# Minibinder design against an Amycolatopsis polyketide cyclase

The target was an Amycolatopsis protein of the polyketide cyclase / dehydrase and lipid transport family.

Target sequence: MLRQGVTRSIGIAARPADVVAFVADPETMPRYAPEFAKSVTPSGAAWVAETSRGTLQVSPVVAAAAGTVDFHLTAADGSVTVAHTRTFANGDGAEFVFTLLLPESAAADVLADQGRVLEVELARLKELLETS

Starting binder sequence: SDYEEAMRLAEELHDKMKNMDARERLKLLLEVREEVKDDEYKSSIVDFLIEMAKKEIKEEEAQ

In silico complex, binder last:
Amino acid sequence: MLRQGVTRSIGIAARPADVVAFVADPETMPRYAPEFAKSVTPSGAAWVAETSRGTLQVSPVVAAAAGTVDFHLTAADGSVTVAHTRTFANGDGAEFVFTLLLPESAAADVLADQGRVLEVELARLKELLETS
Amino acid sequence: SDYEEAMRLAEELHDKMKNMDARERLKLLLEVREEVKDDEYKSSIVDFLIEMAKKEIKEEEAQ
């Protein structure tokens, strides 16, 4: 069944490689998405995050040459969802793209709310990368 | 790829576990843990699920 995509992007005055390196480290997640990710701690080959949706294992899959960081999120019941990101050059800086895939049943207002939250998170990510 | 195989394992475990209580899940997961001990990504997922089952058991015993 086709899911519903929510995609936002933002221009960042930083090198694409620096954006990828920053987001590839799941421990940065609370810095730009604090309401979702309260803590992120290394655990074996992955990370464990305490989130607004419960405890999740975070497994980042990084393809730096392609500019992708895909976060595989495993819940306590073993179900897996993926948050997709890509970074590419935008002039002397970078463009960062983030996509969430929500259930087909998600209402239009839920999609709009997720879009607004994502915009706030991307703005915070931009600020973090531009003030380093 | 290693990630694809690990995600397939997670899906298989999710399906197997959907009607199990925490103690049943722990027993299954410990058996699977031995089977995947040499695979870094698979063992990491199974260790996470083991810890979640143990946490649930501890919470039930505290009631």

All structures and binding effects described here were computed, and only experiments could confirm them.

Trial 1. Met17His and Leu49Asn together ranked far worse than the starting design. Met17, in the binder's first helix, had only grazed target Asp77, while Leu49, in the third helix, had rested against target Ala76 and Gly78. The variant had no reliable bound structure. Putting a polar amide against these small nonpolar residues may have been costly, but the two substitutions could not be judged separately.

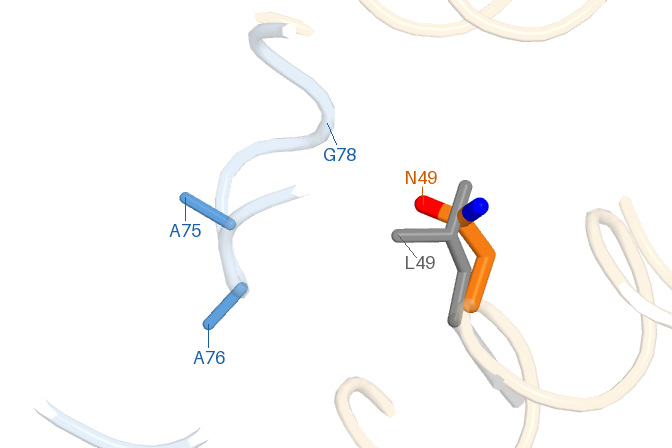
Leu49Asn beside target Ala75, Ala76 and Gly78, with the old side chain gray, the new one orange and target residues blue. Dashes in these pictures mark polar contacts in a single prediction; the discussion ignores those that don't recur across predictions.

Trial 2. Phe48Asn left predicted affinity essentially unchanged. The phenyl ring, on the third helix, had covered the target's strand residues Val48, Thr55, Leu56, Gln57, Thr74 and Ala75. Asparagine kept only Val48 and Gln57 of these, but hydrogen-bonded to target Ser43 and Gln57. Elsewhere, binder Tyr3 and Ser44 lost hydrogen bonds while some new packing appeared. The new interactions apparently offset the lost ring, and the starting design was retained.

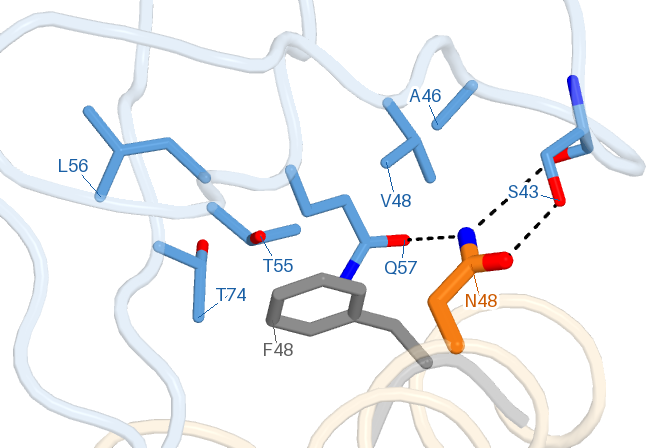
Phe48Asn with target Ser43, Val48, Thr55, Leu56, Gln57 and Thr74.

Trial 3. With Tyr3Phe and Met52Trp, the design was predicted to bind far worse. Binder Tyr3, early in the first helix, had packed against target Val61 and hydrogen-bonded to the Pro60 backbone. Met52, on the third helix, had lain against target Thr55 and Ala76. Phenylalanine lacks the hydroxyl and tryptophan is much bulkier than methionine, so either could have been responsible. No dependable complex emerged to distinguish them.

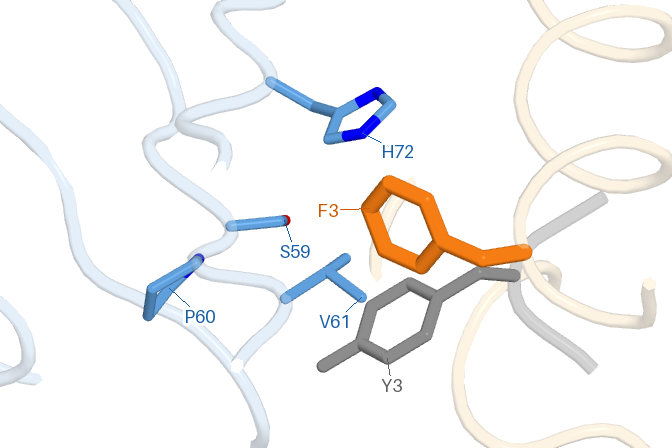
Tyr3Phe near target Ser59, Pro60, Val61 and His72.

Trial 4. Phe48Tyr ranked worse. Tyrosine hydrogen-bonded to the target backbone at Thr55, Thr74 and Ala76, and binder Ser44 gained a bond to the backbone of target Ala45. The ring, however, no longer packed against target Val48 or Thr55 and now reached Ala76. Accommodating the hydroxyl may have shifted the ring to a less favorable position. Extra hydrogen bonds did not guarantee a better design.

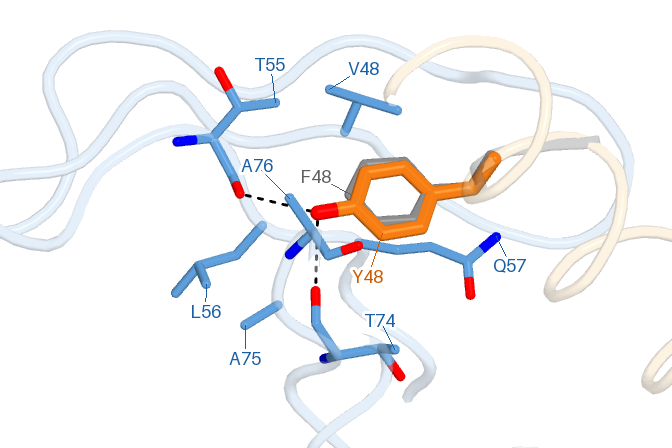
Phe48Tyr among target Val48, Thr55, Leu56, Gln57, Thr74, Ala75 and Ala76.

Trial 5. Glu40Gln made no appreciable difference to the ranking. Both side chains, on the binder's third helix, touched Ala45 in a target loop, although binder Tyr3 lost its bond to the target Pro60 backbone in the variant. An alanine side chain offers no partner for a charge, which probably explained why the neutral amide served equally well. Glu40 was kept.

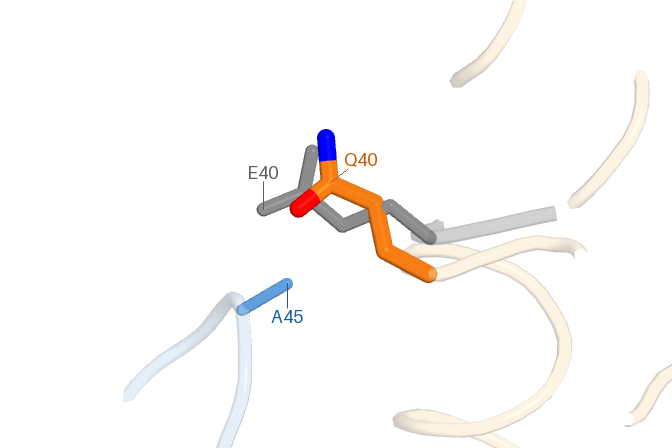
Glu40Gln next to target Ala45.

Trial 6. The modelled interface deteriorated sharply with Tyr3Leu and Met52Arg. Leucine could not reproduce the tyrosine's hydrogen bond to target Pro60, and arginine brought a long, charged side chain to the spot against target Thr55 and Ala76. The variant could not be placed on the target with confidence, and this trial alone did not show which substitution mattered.

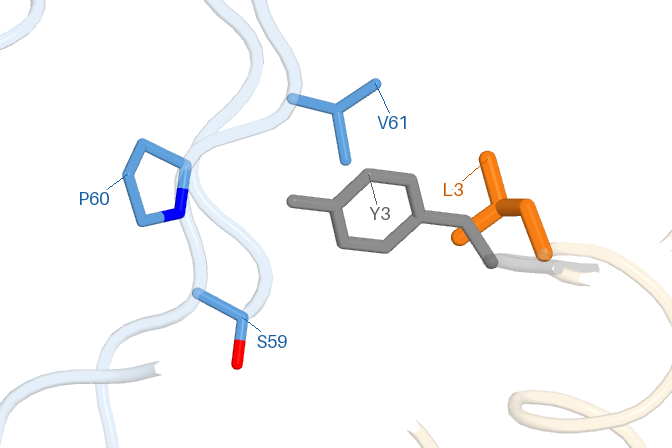
Tyr3Leu near target Ser59, Pro60 and Val61, with the variant overlaid on the earlier design's pose.

Trial 7. Met52Arg alone also ranked far worse. Methionine's packing against target Thr55 and Ala76 gave way to an uncertain binding mode. The large guanidinium group may have fitted poorly there, and any attraction to nearby target Asp77 evidently did not compensate. Since this substitution was damaging by itself, the previous trial said little about leucine at binder position 3.

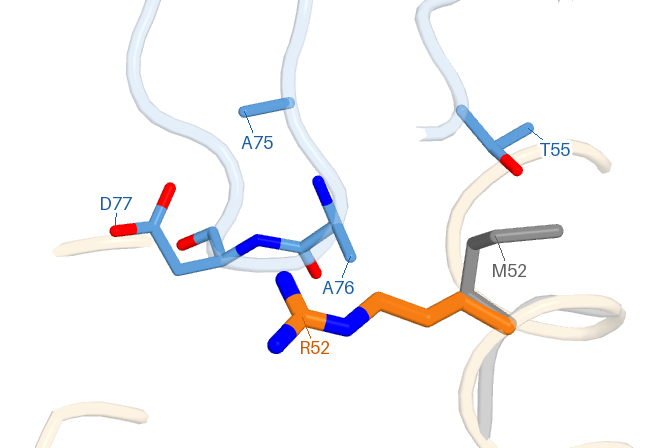
Met52Arg near target Thr55, Ala75, Ala76 and Asp77, with the variant superimposed on the earlier design's pose.

Trial 8. Predicted affinity was much lower for Phe48Tyr combined with Leu49Val. The original pair had covered the target from Val48 and Gln57 across to Ala76 and Gly78, whereas the variant found no convincing placement. Phe48Tyr alone had been less harmful, so valine appeared to add to the damage, at least beside tyrosine. It is hydrophobic, but shorter than leucine and less suited to a helix.

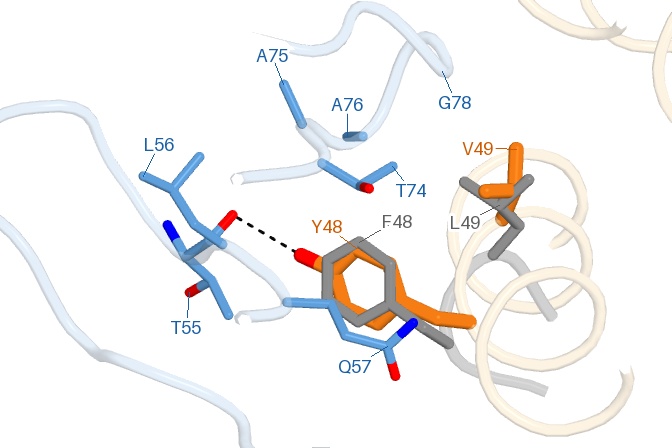
Phe48Tyr and Leu49Val with target Thr55, Leu56, Gln57, Thr74, Ala75, Ala76 and Gly78.

Trial 9. Ser44Tyr with Lys55Tyr was predicted to bind much worse. Both positions lay on the third helix, where Ser44 had hydrogen-bonded to target Gln57 through its backbone and side chain, and Lys55 had only brushed target Thr55. No trustworthy complex was obtained. A large ring in place of the closely held serine could have caused crowding, though neither substitution was tried alone.

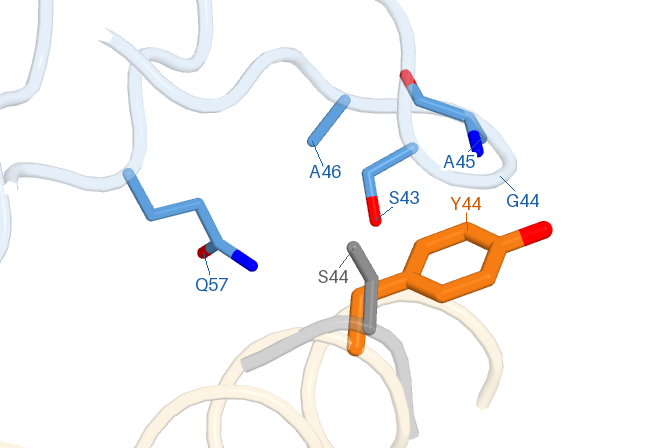
Ser44Tyr beside target Ser43, Gly44, Ala45, Ala46 and Gln57.

Trial 10. Leu49Ser ranked far worse. The leucine that had packed against target Ala76 and Gly78 became a small polar residue, and the bound arrangement was no longer well defined. This single substitution showed that the position mattered. Together with the asparagine and valine variants, it suggested a need for a nonpolar side chain with leucine's reach.

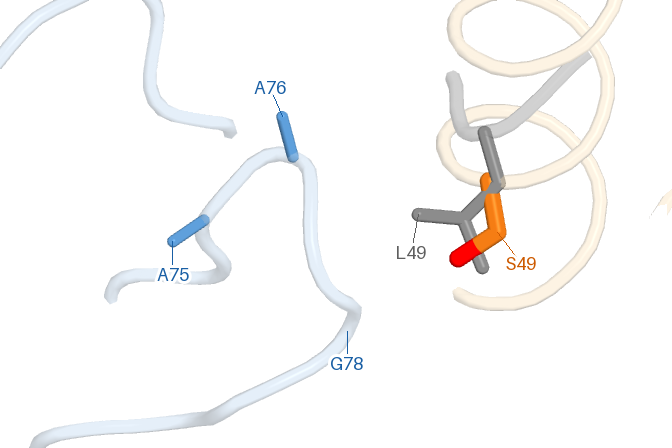
Leu49Ser facing target Ala75, Ala76 and Gly78.

Trial 11. Tyr41Phe and Phe48Pro caused the modelled interface to deteriorate severely. Binder Tyr41, on the third helix, had made no consistent contact with the target, while Phe48 had made extensive ones. The variant yielded no credible complex. Proline was the likelier cause, since it both removes the ring and tends to disrupt a helix, but it was not tested alone.

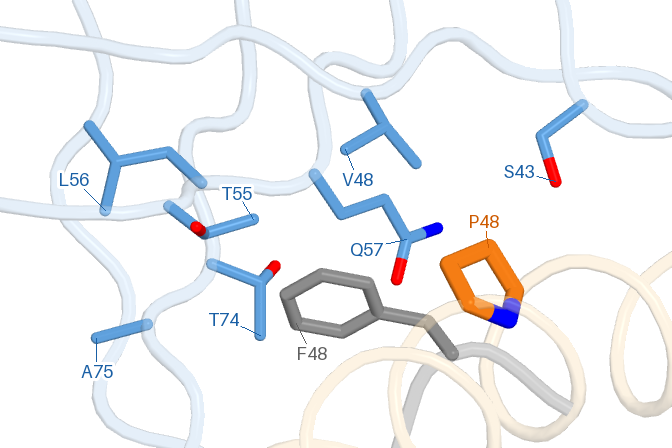
Phe48Pro with target Ser43, Val48, Thr55, Leu56, Gln57, Thr74 and Ala75.

Trial 12. Ser44Asn was predicted to bind about as well as the starting design. Asparagine preserved the hydrogen bonds to target Gln57, added one to the Ser43 backbone and packed against Ala45. Binder Tyr3 meanwhile lost its bond to target Pro60. Position 44 seemed to accept either compact polar residue, and the starting design remained the best design so far.

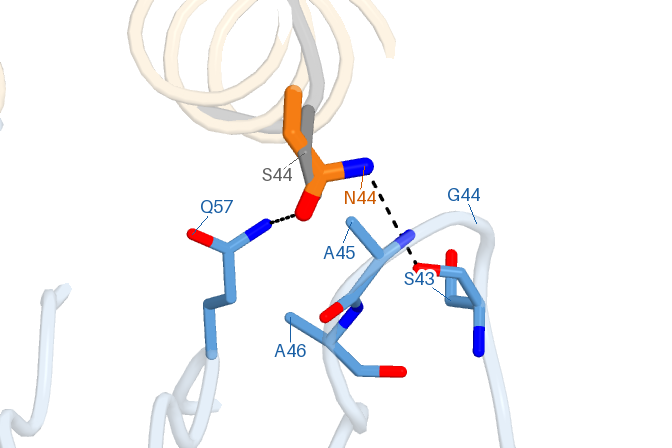
Ser44Asn beside target Ser43, Gly44, Ala45, Ala46 and Gln57.

Trial 13. Tyr3Gln ranked far better. Glutamine kept the packing against target Val61 and the bond to the Pro60 backbone, and added a hydrogen bond to Ser59. Its flexible amide, able to both donate and accept, may have suited this strand better than a rigid phenol. On the third helix, binder Tyr41 now touched target Ala45, and binder Ser44 exchanged its side-chain bond to Gln57 for one to the Ala45 backbone. This variant became the best design so far.

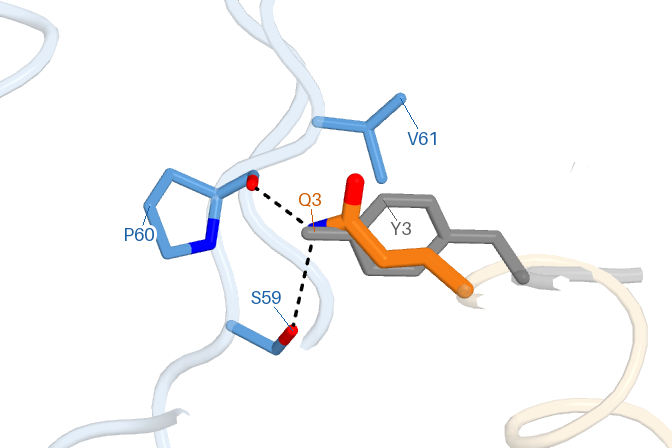
Tyr3Gln against target Ser59, Pro60 and Val61.

Trial 14. Adding Ile45Leu and Leu49Asn to the Gln3 design gave much lower predicted affinity. On the binder's third helix, Ile45 had scarcely reached target Gln57, and its replacement packed against Thr74. Asn49 gave up leucine's contact with target Ala76 and only skimmed Gly78. Binder Gln3 also lost its bond to target Pro60, and binder Met7 its packing against Val80. The result matched the earlier losses at position 49, although Leu45 may have contributed.

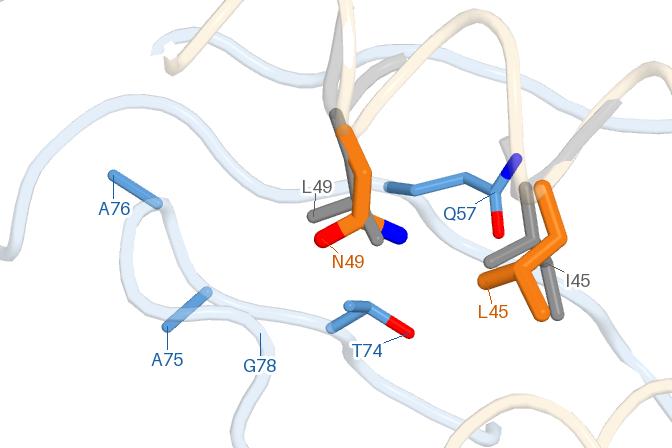
Leu49Asn and Ile45Leu with target Gln57, Thr74, Ala75, Ala76 and Gly78.

Trial 15. Gln3Tyr together with Glu40Lys ranked worse than the best design so far. The restored tyrosine packed against target Ser59, Val61 and His72 but lacked glutamine's hydrogen bonds. Lys40 touched target Ala45 as glutamate had, while binder Ser44 lost its Ala45 contacts and regained its side-chain bond to Gln57. Undoing Tyr3Gln plausibly explained the decline, but the charge reversal was not isolated. Gln3 and Glu40 were kept.

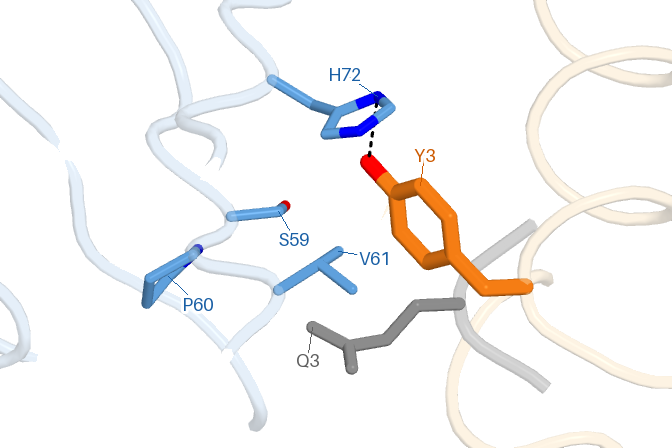
Gln3Tyr near target Ser59, Pro60, Val61 and His72.

Trial 16. The modelled interface improved with Ile45Thr and Met52Glu. Where isoleucine had made only marginal contact with target Gln57, the threonine formed a hydrogen bond to it. Glu52 packed against target Thr55 and Ala76 just as methionine had, so its contacts revealed no advantage. The new bond was a plausible source of the gain, but neither substitution was tested alone. Both were carried forward.

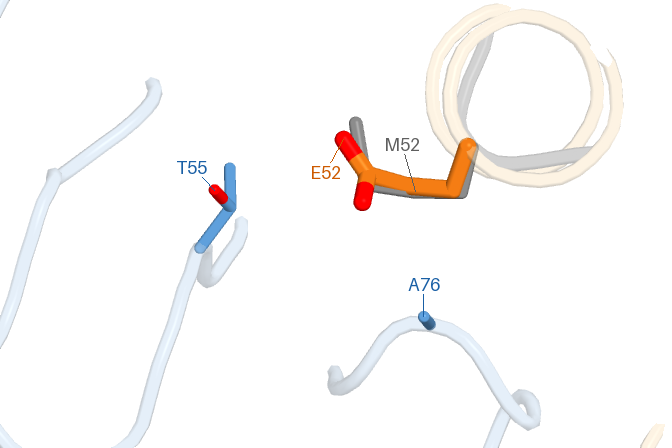
Met52Glu against target Thr55 and Ala76.

The best design overall carried Tyr3Gln, Ile45Thr and Met52Glu. It ranked far better than the starting design, and its interface was predicted with confidence.

Final binder sequence: SDQEEAMRLAEELHDKMKNMDARERLKLLLEVREEVKDDEYKSSTVDFLIEEAKKEIKEEEAQ

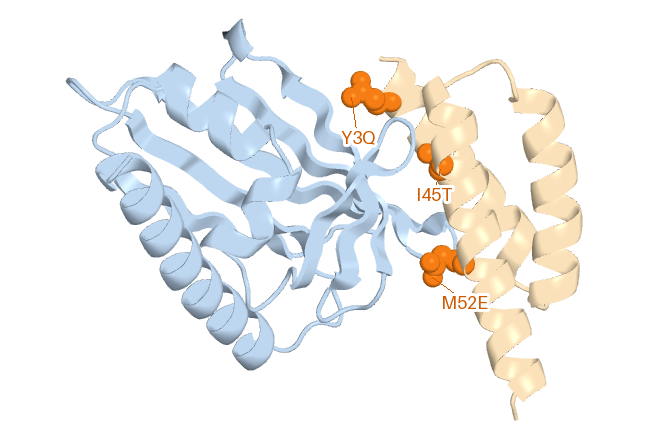
The final complex, with the target pale blue, the binder pale orange and side chains that differ from the start as orange spheres.

The predictions favored a binder that laid its first and third helices across the target's strands and adjoining loops. On the first helix, glutamine was preferred to tyrosine at position 3. It still packed against target Val61 in the final model, but its earlier hydrogen bonds were not seen there, leaving their importance uncertain. Binder Met7 covered target Ser59, His72 and Val80, Glu11 touched Val80, and His14 bonded to the Asp77 backbone while packing against Gly78 and Ser79. These three binder positions were never varied.

On the third helix, the predictions favored a nonpolar center with polar neighbors. Phe48 spanned the target's strands, although asparagine did about as well, and Leu49 against target Ala76 was not successfully replaced in any variant. Compact hydrogen-bonding residues suited positions 44 and 45 beside target Gln57. Position 52 accommodated methionine or, alongside Thr45, glutamate, and position 40 accepted glutamate or glutamine. The substitutions most clearly disfavored were Leu49Ser, Met52Arg and Phe48Tyr. Asparagine or valine at 49, proline at 48, and large aromatics at 44 or 52 also appeared in poorly ranked designs, but only in combination with other changes.